# Editing a nanobody against a multi-ubiquitin domain-containing protein

The target is a multi-ubiquitin domain-containing protein from Hyphomicrobiales.

Target sequence: MSRSSLPPVAALLDRGKTMAEKHESKLIINKKEYEWPQRVITGTEIKVLANSPADWVVNEIVPGPGGDPEISNDQKVDLDQQSEPKGIKRFTTRKATTSPGAA

Starting nanobody, numbered sequentially rather than by an antibody scheme: EVQLVESGGGVVQPGGSLRLSCAASGSVGRILVMAWYRQAPGKQRELVALILSNGLTDSADSVKGRFTISRVNAKDTVYLQMNSLRPEDTALYYCYMTFGRRGGSKSYWGQGTLVTVSS

Folding the sequences together gives this model.
Amino acid sequence: MSRSSLPPVAALLDRGKTMAEKHESKLIINKKEYEWPQRVITGTEIKVLANSPADWVVNEIVPGPGGDPEISNDQKVDLDQQSEPKGIKRFTTRKATTSPGAA
Amino acid sequence: EVQLVESGGGVVQPGGSLRLSCAASGSVGRILVMAWYRQAPGKQRELVALILSNGLTDSADSVKGRFTISRVNAKDTVYLQMNSLRPEDTALYYCYMTFGRRGGSKSYWGQGTLVTVSS
Repeated sequence: MSRSSLPPVAALLDRGKTMAEKHESKLIINKKEYEWPQRVITGTEIKVLANSPADWVVNEIVPGPGGDPEISNDQKVDLDQQSEPKGIKRFTTRKATTSPGAA
Repeated sequence: EVQLVESGGGVVQPGGSLRLSCAASGSVGRILVMAWYRQAPGKQRELVALILSNGLTDSADSVKGRFTISRVNAKDTVYLQMNSLRPEDTALYYCYMTFGRRGGSKSYWGQGTLVTVSS
């Protein structure tokens, strides 16, 4: 179900009083939409959701010029849609690039 | 459609133990996340513990060292072992599971099982 608009505060409180609130975060990995049980996710957890190997690289797709930052395995990302960048956060996972100059 | 069935809730004295279980039926696809949430009357729902498909676990600070989440290999079943129970652990406990689907994932919630910790 899409939550493109929020109900009034009173309606949310009424639903919370009559039944358990069910909240999960949403994120997009490799153009697919996933649900996550917390507001915060790590790079490792992103790879588990996407069924990506542990040694793959995670990047967050951010708006604007410049590169997409890498999310390390233990780095925490806030999935709240009001956090920057606003909206559902987007990620990619891909094989690490092997550089001939890396030592 | 996936259905989650919780069991194991009940009334227990402080210091006691309970084991909650949750089994998925009708499931298709890979289970990505299994978790337990709880909600006490008048409070916000909170995550208690989760276990990922790769076996990694995490839990709320308030239950660390007392609650252990685990899964049974080859089954769509998750457990919550609750030890050293306290009155503040009294809540409706919900099972949550996320399954892989074409286009991403889909999550499901159980109906909840009540845990009451009182003398």

Nothing here has been measured: every structure and every effect on binding is a model's prediction.

## 1. What happens when the binder takes L to P at position 52 and S to Y at position 105?

The mutant ranks far below the starting design. In the original, binder L52 in CDR2 rests against target W36, E45 and V48. Binder S105 in CDR3 lies against target Y34 and hydrogen-bonds to the backbone of E33 and E35. The mutant has no reliable pose. Proline restricts the backbone and tyrosine needs much more room than serine, so either could be responsible.

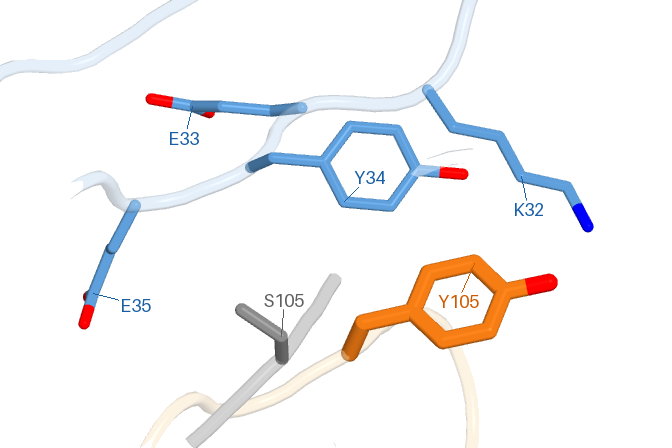
S to Y at position 105 beside target K32, E33, Y34 and E35, with the old side chain gray, the new one orange and target residues blue. Each close-up shows one of several predicted models, with close polar atoms joined by dashes; the description keeps to bonds found in a majority of the models.

## 2. How does N to Y at position 54 fare?

It is predicted to be damaging. This CDR2 residue touches target V48 before and after the edit, and tyrosine adds a hydrogen bond to target N51. The contacts do not explain the decline, so the starting design remains the current lead.

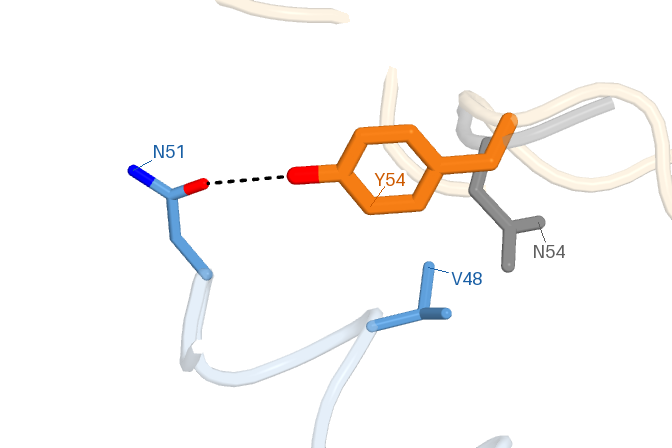
N to Y at position 54, with target V48 and N51.

## 3. What does G to S at position 104 do?

The mutant is expected to be a much weaker binder. G104 in CDR3 only grazes target K32, E33 and Y34, yet with serine the model finds no dependable pose. The binder's neighboring positions both pair with the backbone of target E33, and glycine may allow the bend or close approach this requires.

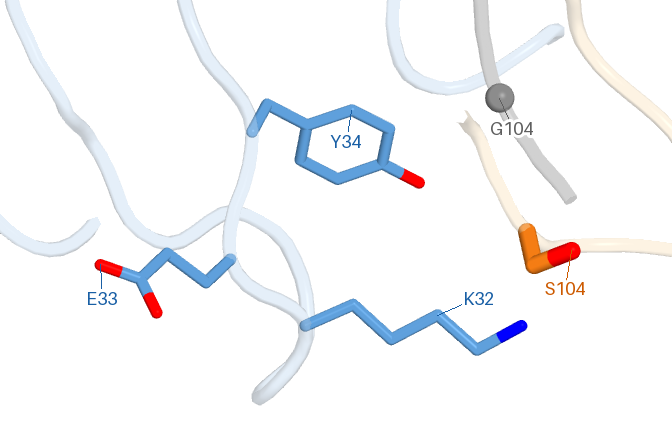
G to S at position 104, with target K32, Y34 and E33.

## 4. What about G to S at position 103 with G to K at position 104?

This pair comes out far behind in the prediction. Binder S103 keeps the backbone hydrogen bond to target E33, and K104 now leans on E33, while the binder's framework R45 loses target H23. The edits are not separated here, but the previous mutant makes the loss of G104 the likelier cause.

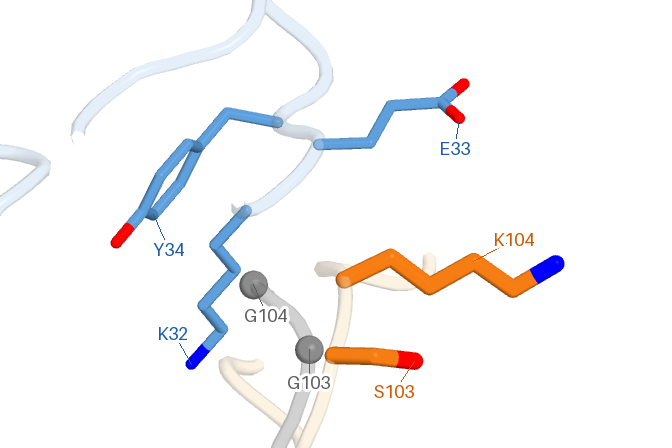
G to S at position 103 and G to K at position 104, with target K32, E33 and Y34.

## 5. What follows from S to H at position 53?

The edit is predicted to be advantageous, and the mutant becomes the current lead. Serine in this CDR2 position hardly reaches target V48, whereas histidine lies against it and hydrogen-bonds to its backbone. A ring that offers both a flat surface and polar nitrogens plausibly suits this stretch of helix. Elsewhere, a hydrogen bond to target E35 passes from binder S107 to S105, and binder D58 comes near the similarly charged target E45.

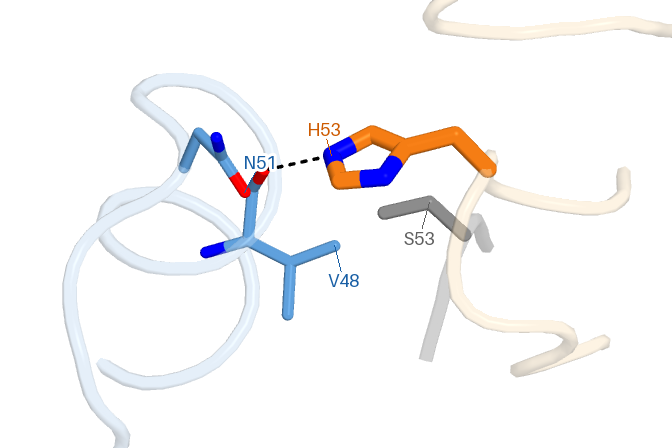
S to H at position 53, with target V48 and N51.

## 6. How does the binder respond to Y to V at position 96?

It underperforms badly in silico. Y96 at the base of CDR3 rests on target E24 and P37, but valine makes no lasting contact, probably because it is too short. Binder R45 also loses target H23, and S105 loses its new bond to target E35.

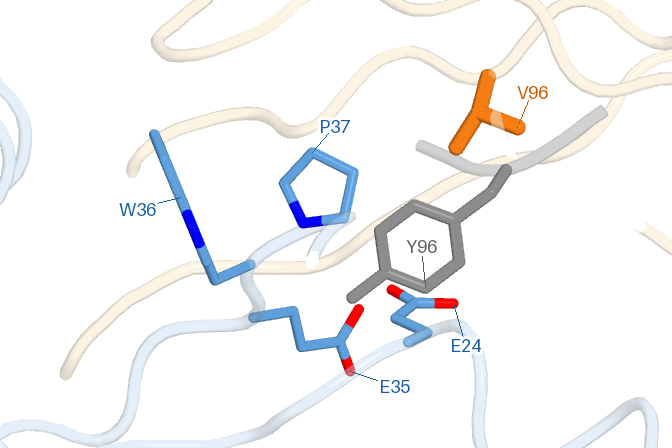
Y to V at position 96, with target E24, E35, W36 and P37.

## 7. Where do L to M at position 52 and G to S at position 103 leave the design?

The mutant ranks higher, and both edits are carried forward. In the preceding lead, binder L52 touches target W36 and V48; methionine extends this to E45 and L49. Its long, flexible side chain may fit this largely hydrophobic patch more closely, though the edit is not tested alone.

Binder S103 keeps the backbone bond to target E33. Binder R45 loses target H23 again, so that contact appears dispensable.

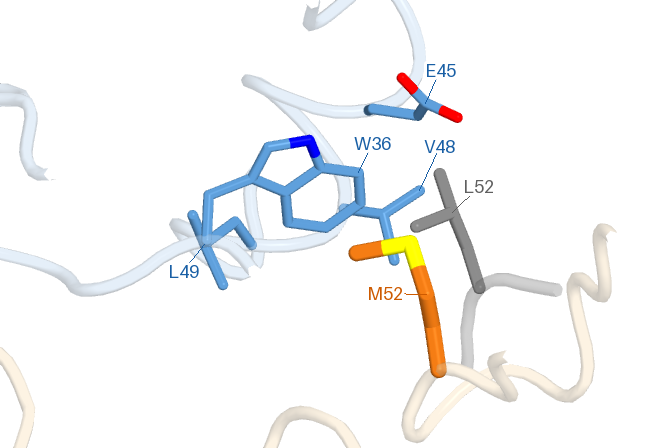
L to M at position 52, with target W36, E45, V48 and L49.

## 8. What comes of H to R at position 53, L to F at position 56, Y to F at position 96 and S to T at position 107?

Together they are predicted to be very damaging. The pose moves, and binder R53 trades target V48 for N51, while F56 only brushes target T44. Binder F96, lacking a hydroxyl, loses the hydrogen bond that Y96 makes to target E24 in the current lead, and sits on W36 and P37. Binder T107 bonds to the target's E35 backbone, where serine bonds to E24 and lies against E35. Binder L50 also loses target W36 and P37. No single edit can be blamed for so broad a rearrangement.

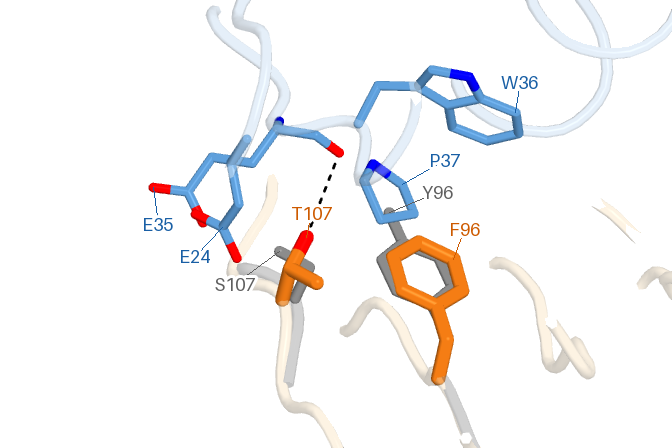
Y to F at position 96 and S to T at position 107, with target E24, E35, W36 and P37 and the old binder laid onto the new pose.

## 9. What is the effect of R to K at position 30, L to F at position 50, Y to R at position 96 and S to Q at position 103?

This mutant comes out ahead in the prediction and becomes the current lead. Binder R96 gives up target E24 and P37 for a salt bridge with E35, whose acidic group suits a long, positive side chain. Binder F50 in CDR2 drops target Q38 but stays on W36 and P37, good partners for an aromatic ring. Framework L47 gains target P37, while S107 stops packing against target E35.

Binder K30 in CDR1 still just skims target N51, and Q103 keeps the backbone bond to E33. Positions 50 and 96 are the likeliest contributors, though neither edit is isolated.

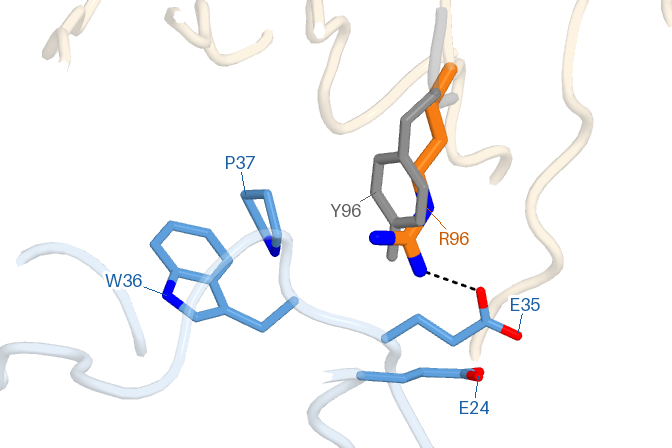
Y to R at position 96, with target E24, E35, W36 and P37.

## 10. How do V to Y at position 33, L to I at position 56, R to Y at position 96 and R to L at position 102 play out?

The mutant is expected to be a far weaker binder. Binder Y96 touches target P37, but the salt bridge is gone. Y33 in CDR1 meets target W36 and P37 as valine does, yet the pose changes: binder F50 loses both, and L47 loses P37. The larger ring at position 33 may crowd them out. Binder I56 stays peripheral, and a new backbone hydrogen bond from L102 to target K32 does not rescue the combination.

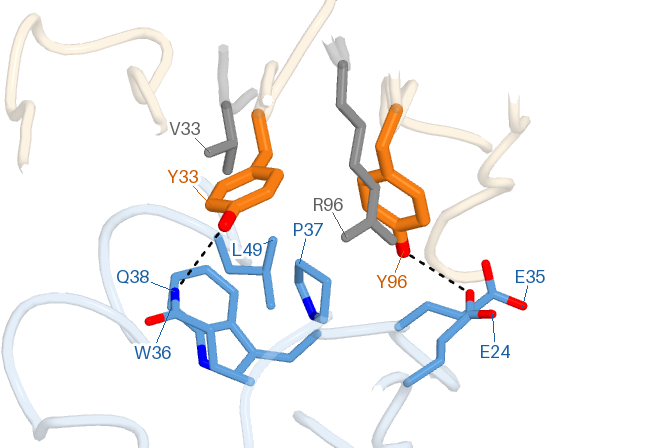
R to Y at position 96 and V to Y at position 33, with target E24, E35, W36, P37, Q38 and L49.

## 11. What do Q to D at position 103 and K to R at position 106 bring?

They are predicted to be tolerated, ranking about level with the current lead, which is kept. Binder D103 makes the same backbone bond to target E33 as glycine, serine and glutamine, suggesting that the side chain matters little. Binder K106 only brushes target E35, and its replacement sits near target R3, a like charge, with no evident net cost.

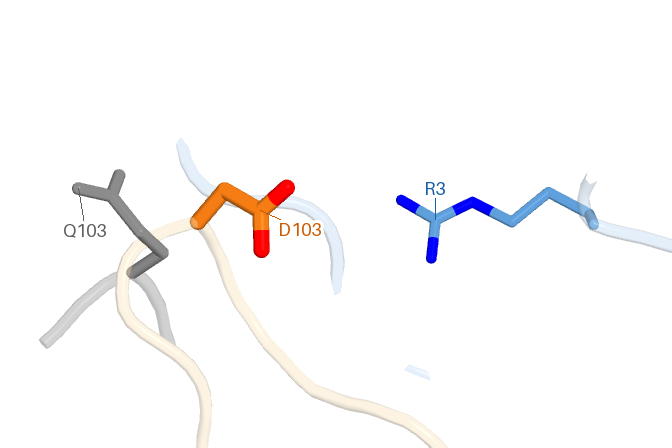
Q to D at position 103, with target R3.

## 12. How does S to H at position 107 compare?

It ranks lower. In the current lead, S107 hydrogen-bonds to target E35 through both its backbone and its side chain. Histidine bonds to E35 and lies against it, but the binder's backbone bond is lost. Binder V33 and Y37 also stop packing on target P37, while F50 gains Q38. The bulkier ring may nudge the binder out of its close fit.

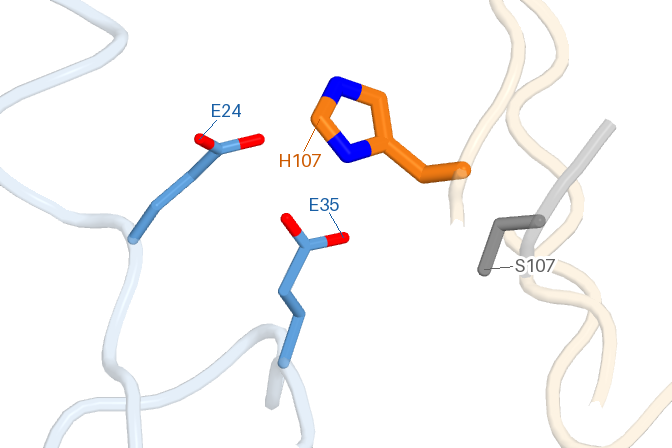
S to H at position 107, with target E24 and E35.

## 13. What results from V to K at position 33, M to Y at position 52, D to L at position 58 and G to Y at position 104?

The mutant falls far behind in the prediction, and no trustworthy pose emerges. Binder D58 has no stable target contact to lose, but the other edits are all plausible causes. Lysine brings charge to the site facing target W36 and P37, tyrosine replaces the adaptable M52, and the sensitive G104 is removed.

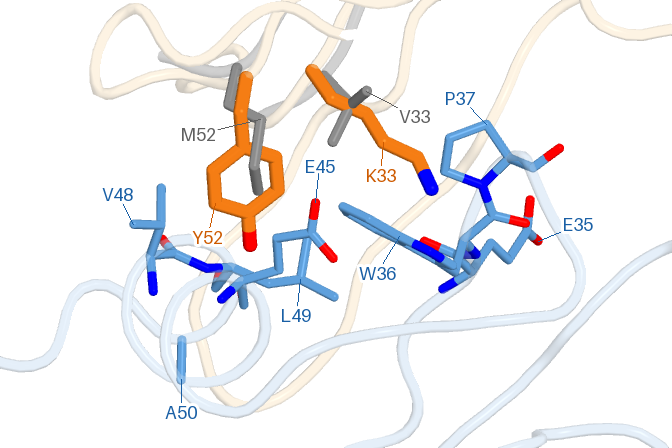
M to Y at position 52 and V to K at position 33, laid onto the earlier pose near target W36, P37, E45, V48 and L49.

## 14. What happens with A to P at position 35, H to F at position 53, L to F at position 56 and R to Q at position 96?

The mutant underperforms by a wide margin in silico. Binder P35 now presses on target P37, F56 on E45, and F53 on V48 and N51. However, phenylalanine cannot make histidine's hydrogen bond to the target's V48 backbone, and neutral Q96 loses the E35 salt bridge and scarcely reaches P37. These polar losses may outweigh the added packing, and proline may also distort the binder's strand.

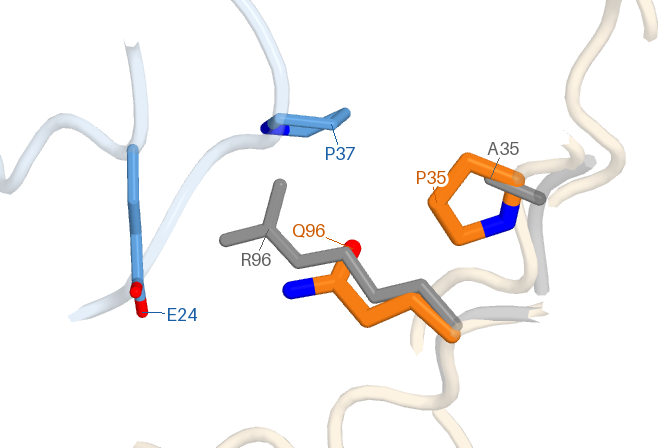
R to Q at position 96 and A to P at position 35, with target E24 and P37 and the old binder laid onto the new pose.

## 15. What does F to G at position 50 do?

This edit is predicted to be severely damaging. The binder's phenylalanine covers target W36 and P37, while glycine keeps no consistent contact. Since this is the only edit, it points to a need for hydrophobic bulk here.

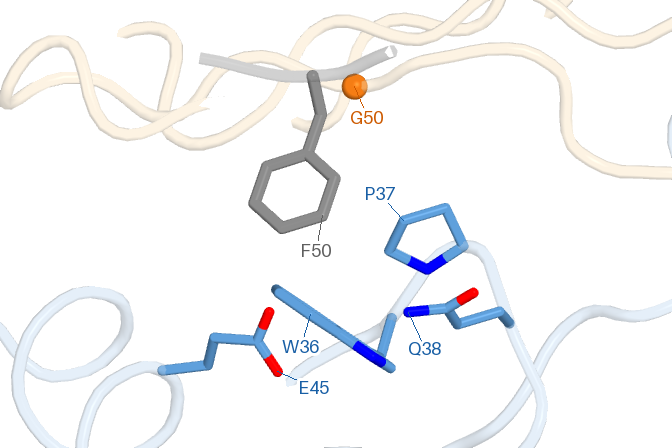
F to G at position 50, with target W36, P37, Q38 and E45.

## 16. How does M to I at position 52 turn out?

The mutant is expected to be a weaker binder. Isoleucine retains target W36 and V48 but loses E45 and L49. Both side chains are hydrophobic, so shape probably matters: isoleucine branches next to the backbone and lacks methionine's reach.

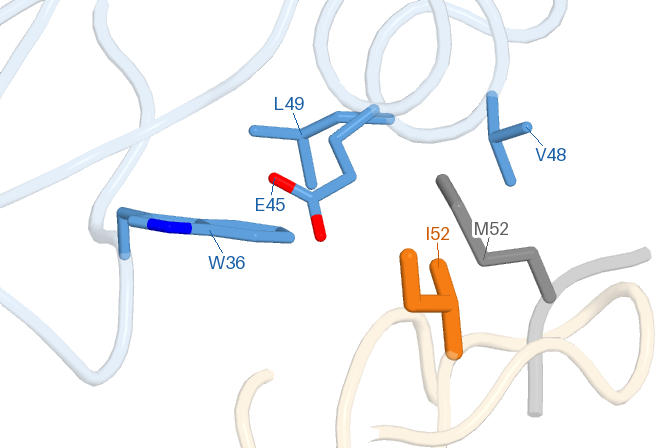
M to I at position 52, with target W36, E45, V48 and L49.

## 17. What follows from K to T at position 30, M to Y at position 52, L to Q at position 56 and S to R at position 105?

The mutant ranks far lower and has no convincing pose. Binder K30 and L56 lie at the fringe of the interface, so suspicion falls on the other edits. Tyrosine may fit poorly in methionine's patch, and arginine may be too large where S105 nestles against target Y34.

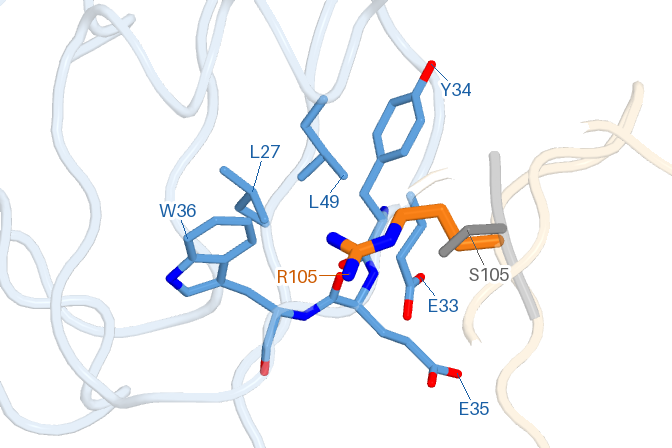
S to R at position 105, laid onto the earlier pose near target L27, E33, Y34, E35, W36 and L49.

## What this target wants from a binder

The best design is mutant 9, which ranks far above the start and has a confidently predicted interface. It carries K30, F50, M52, H53, R96 and Q103.

Final sequence: EVQLVESGGGVVQPGGSLRLSCAASGSVGKILVMAWYRQAPGKQRELVAFIMHNGLTDSADSVKGRFTISRVNAKDTVYLQMNSLRPEDTALYYCRMTFGRRQGSKSYWGQGTLVTVSS

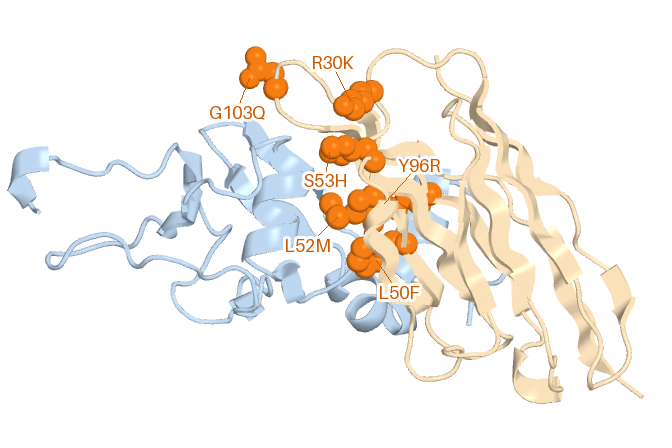
The final complex, with the target pale blue, the binder pale orange and side chains that differ from the start as orange spheres.

The predictions favor hydrophobic cover for target W36 and P37, supplied by binder V33 and F50, with framework Y37 and L47 also on P37. Y37 hydrogen-bonds to that proline's backbone as well, and binder L32 lies against target Y34 and L49. At the helix bearing target V48, they favor a long, flexible methionine at binder position 52, a hydrogen-bonding histidine at 53, and asparagine over tyrosine at 54.

Along the target strand from E33 to E35, they favor a compact CDR3 with G104, S105 and S107, whose hydrogen bonds rely heavily on backbone atoms. Binder position 103 accepts varied side chains. Position 96 appears to need a long side chain, with arginine pairing with target E35 in the best design.

The predictions argue against replacing binder G104, stripping bulk from positions 50 or 96, and using isoleucine at 52 or histidine at 107. Large residues at 33 and 105, and proline or tyrosine at 52, are also suspect, though they appear only alongside other edits.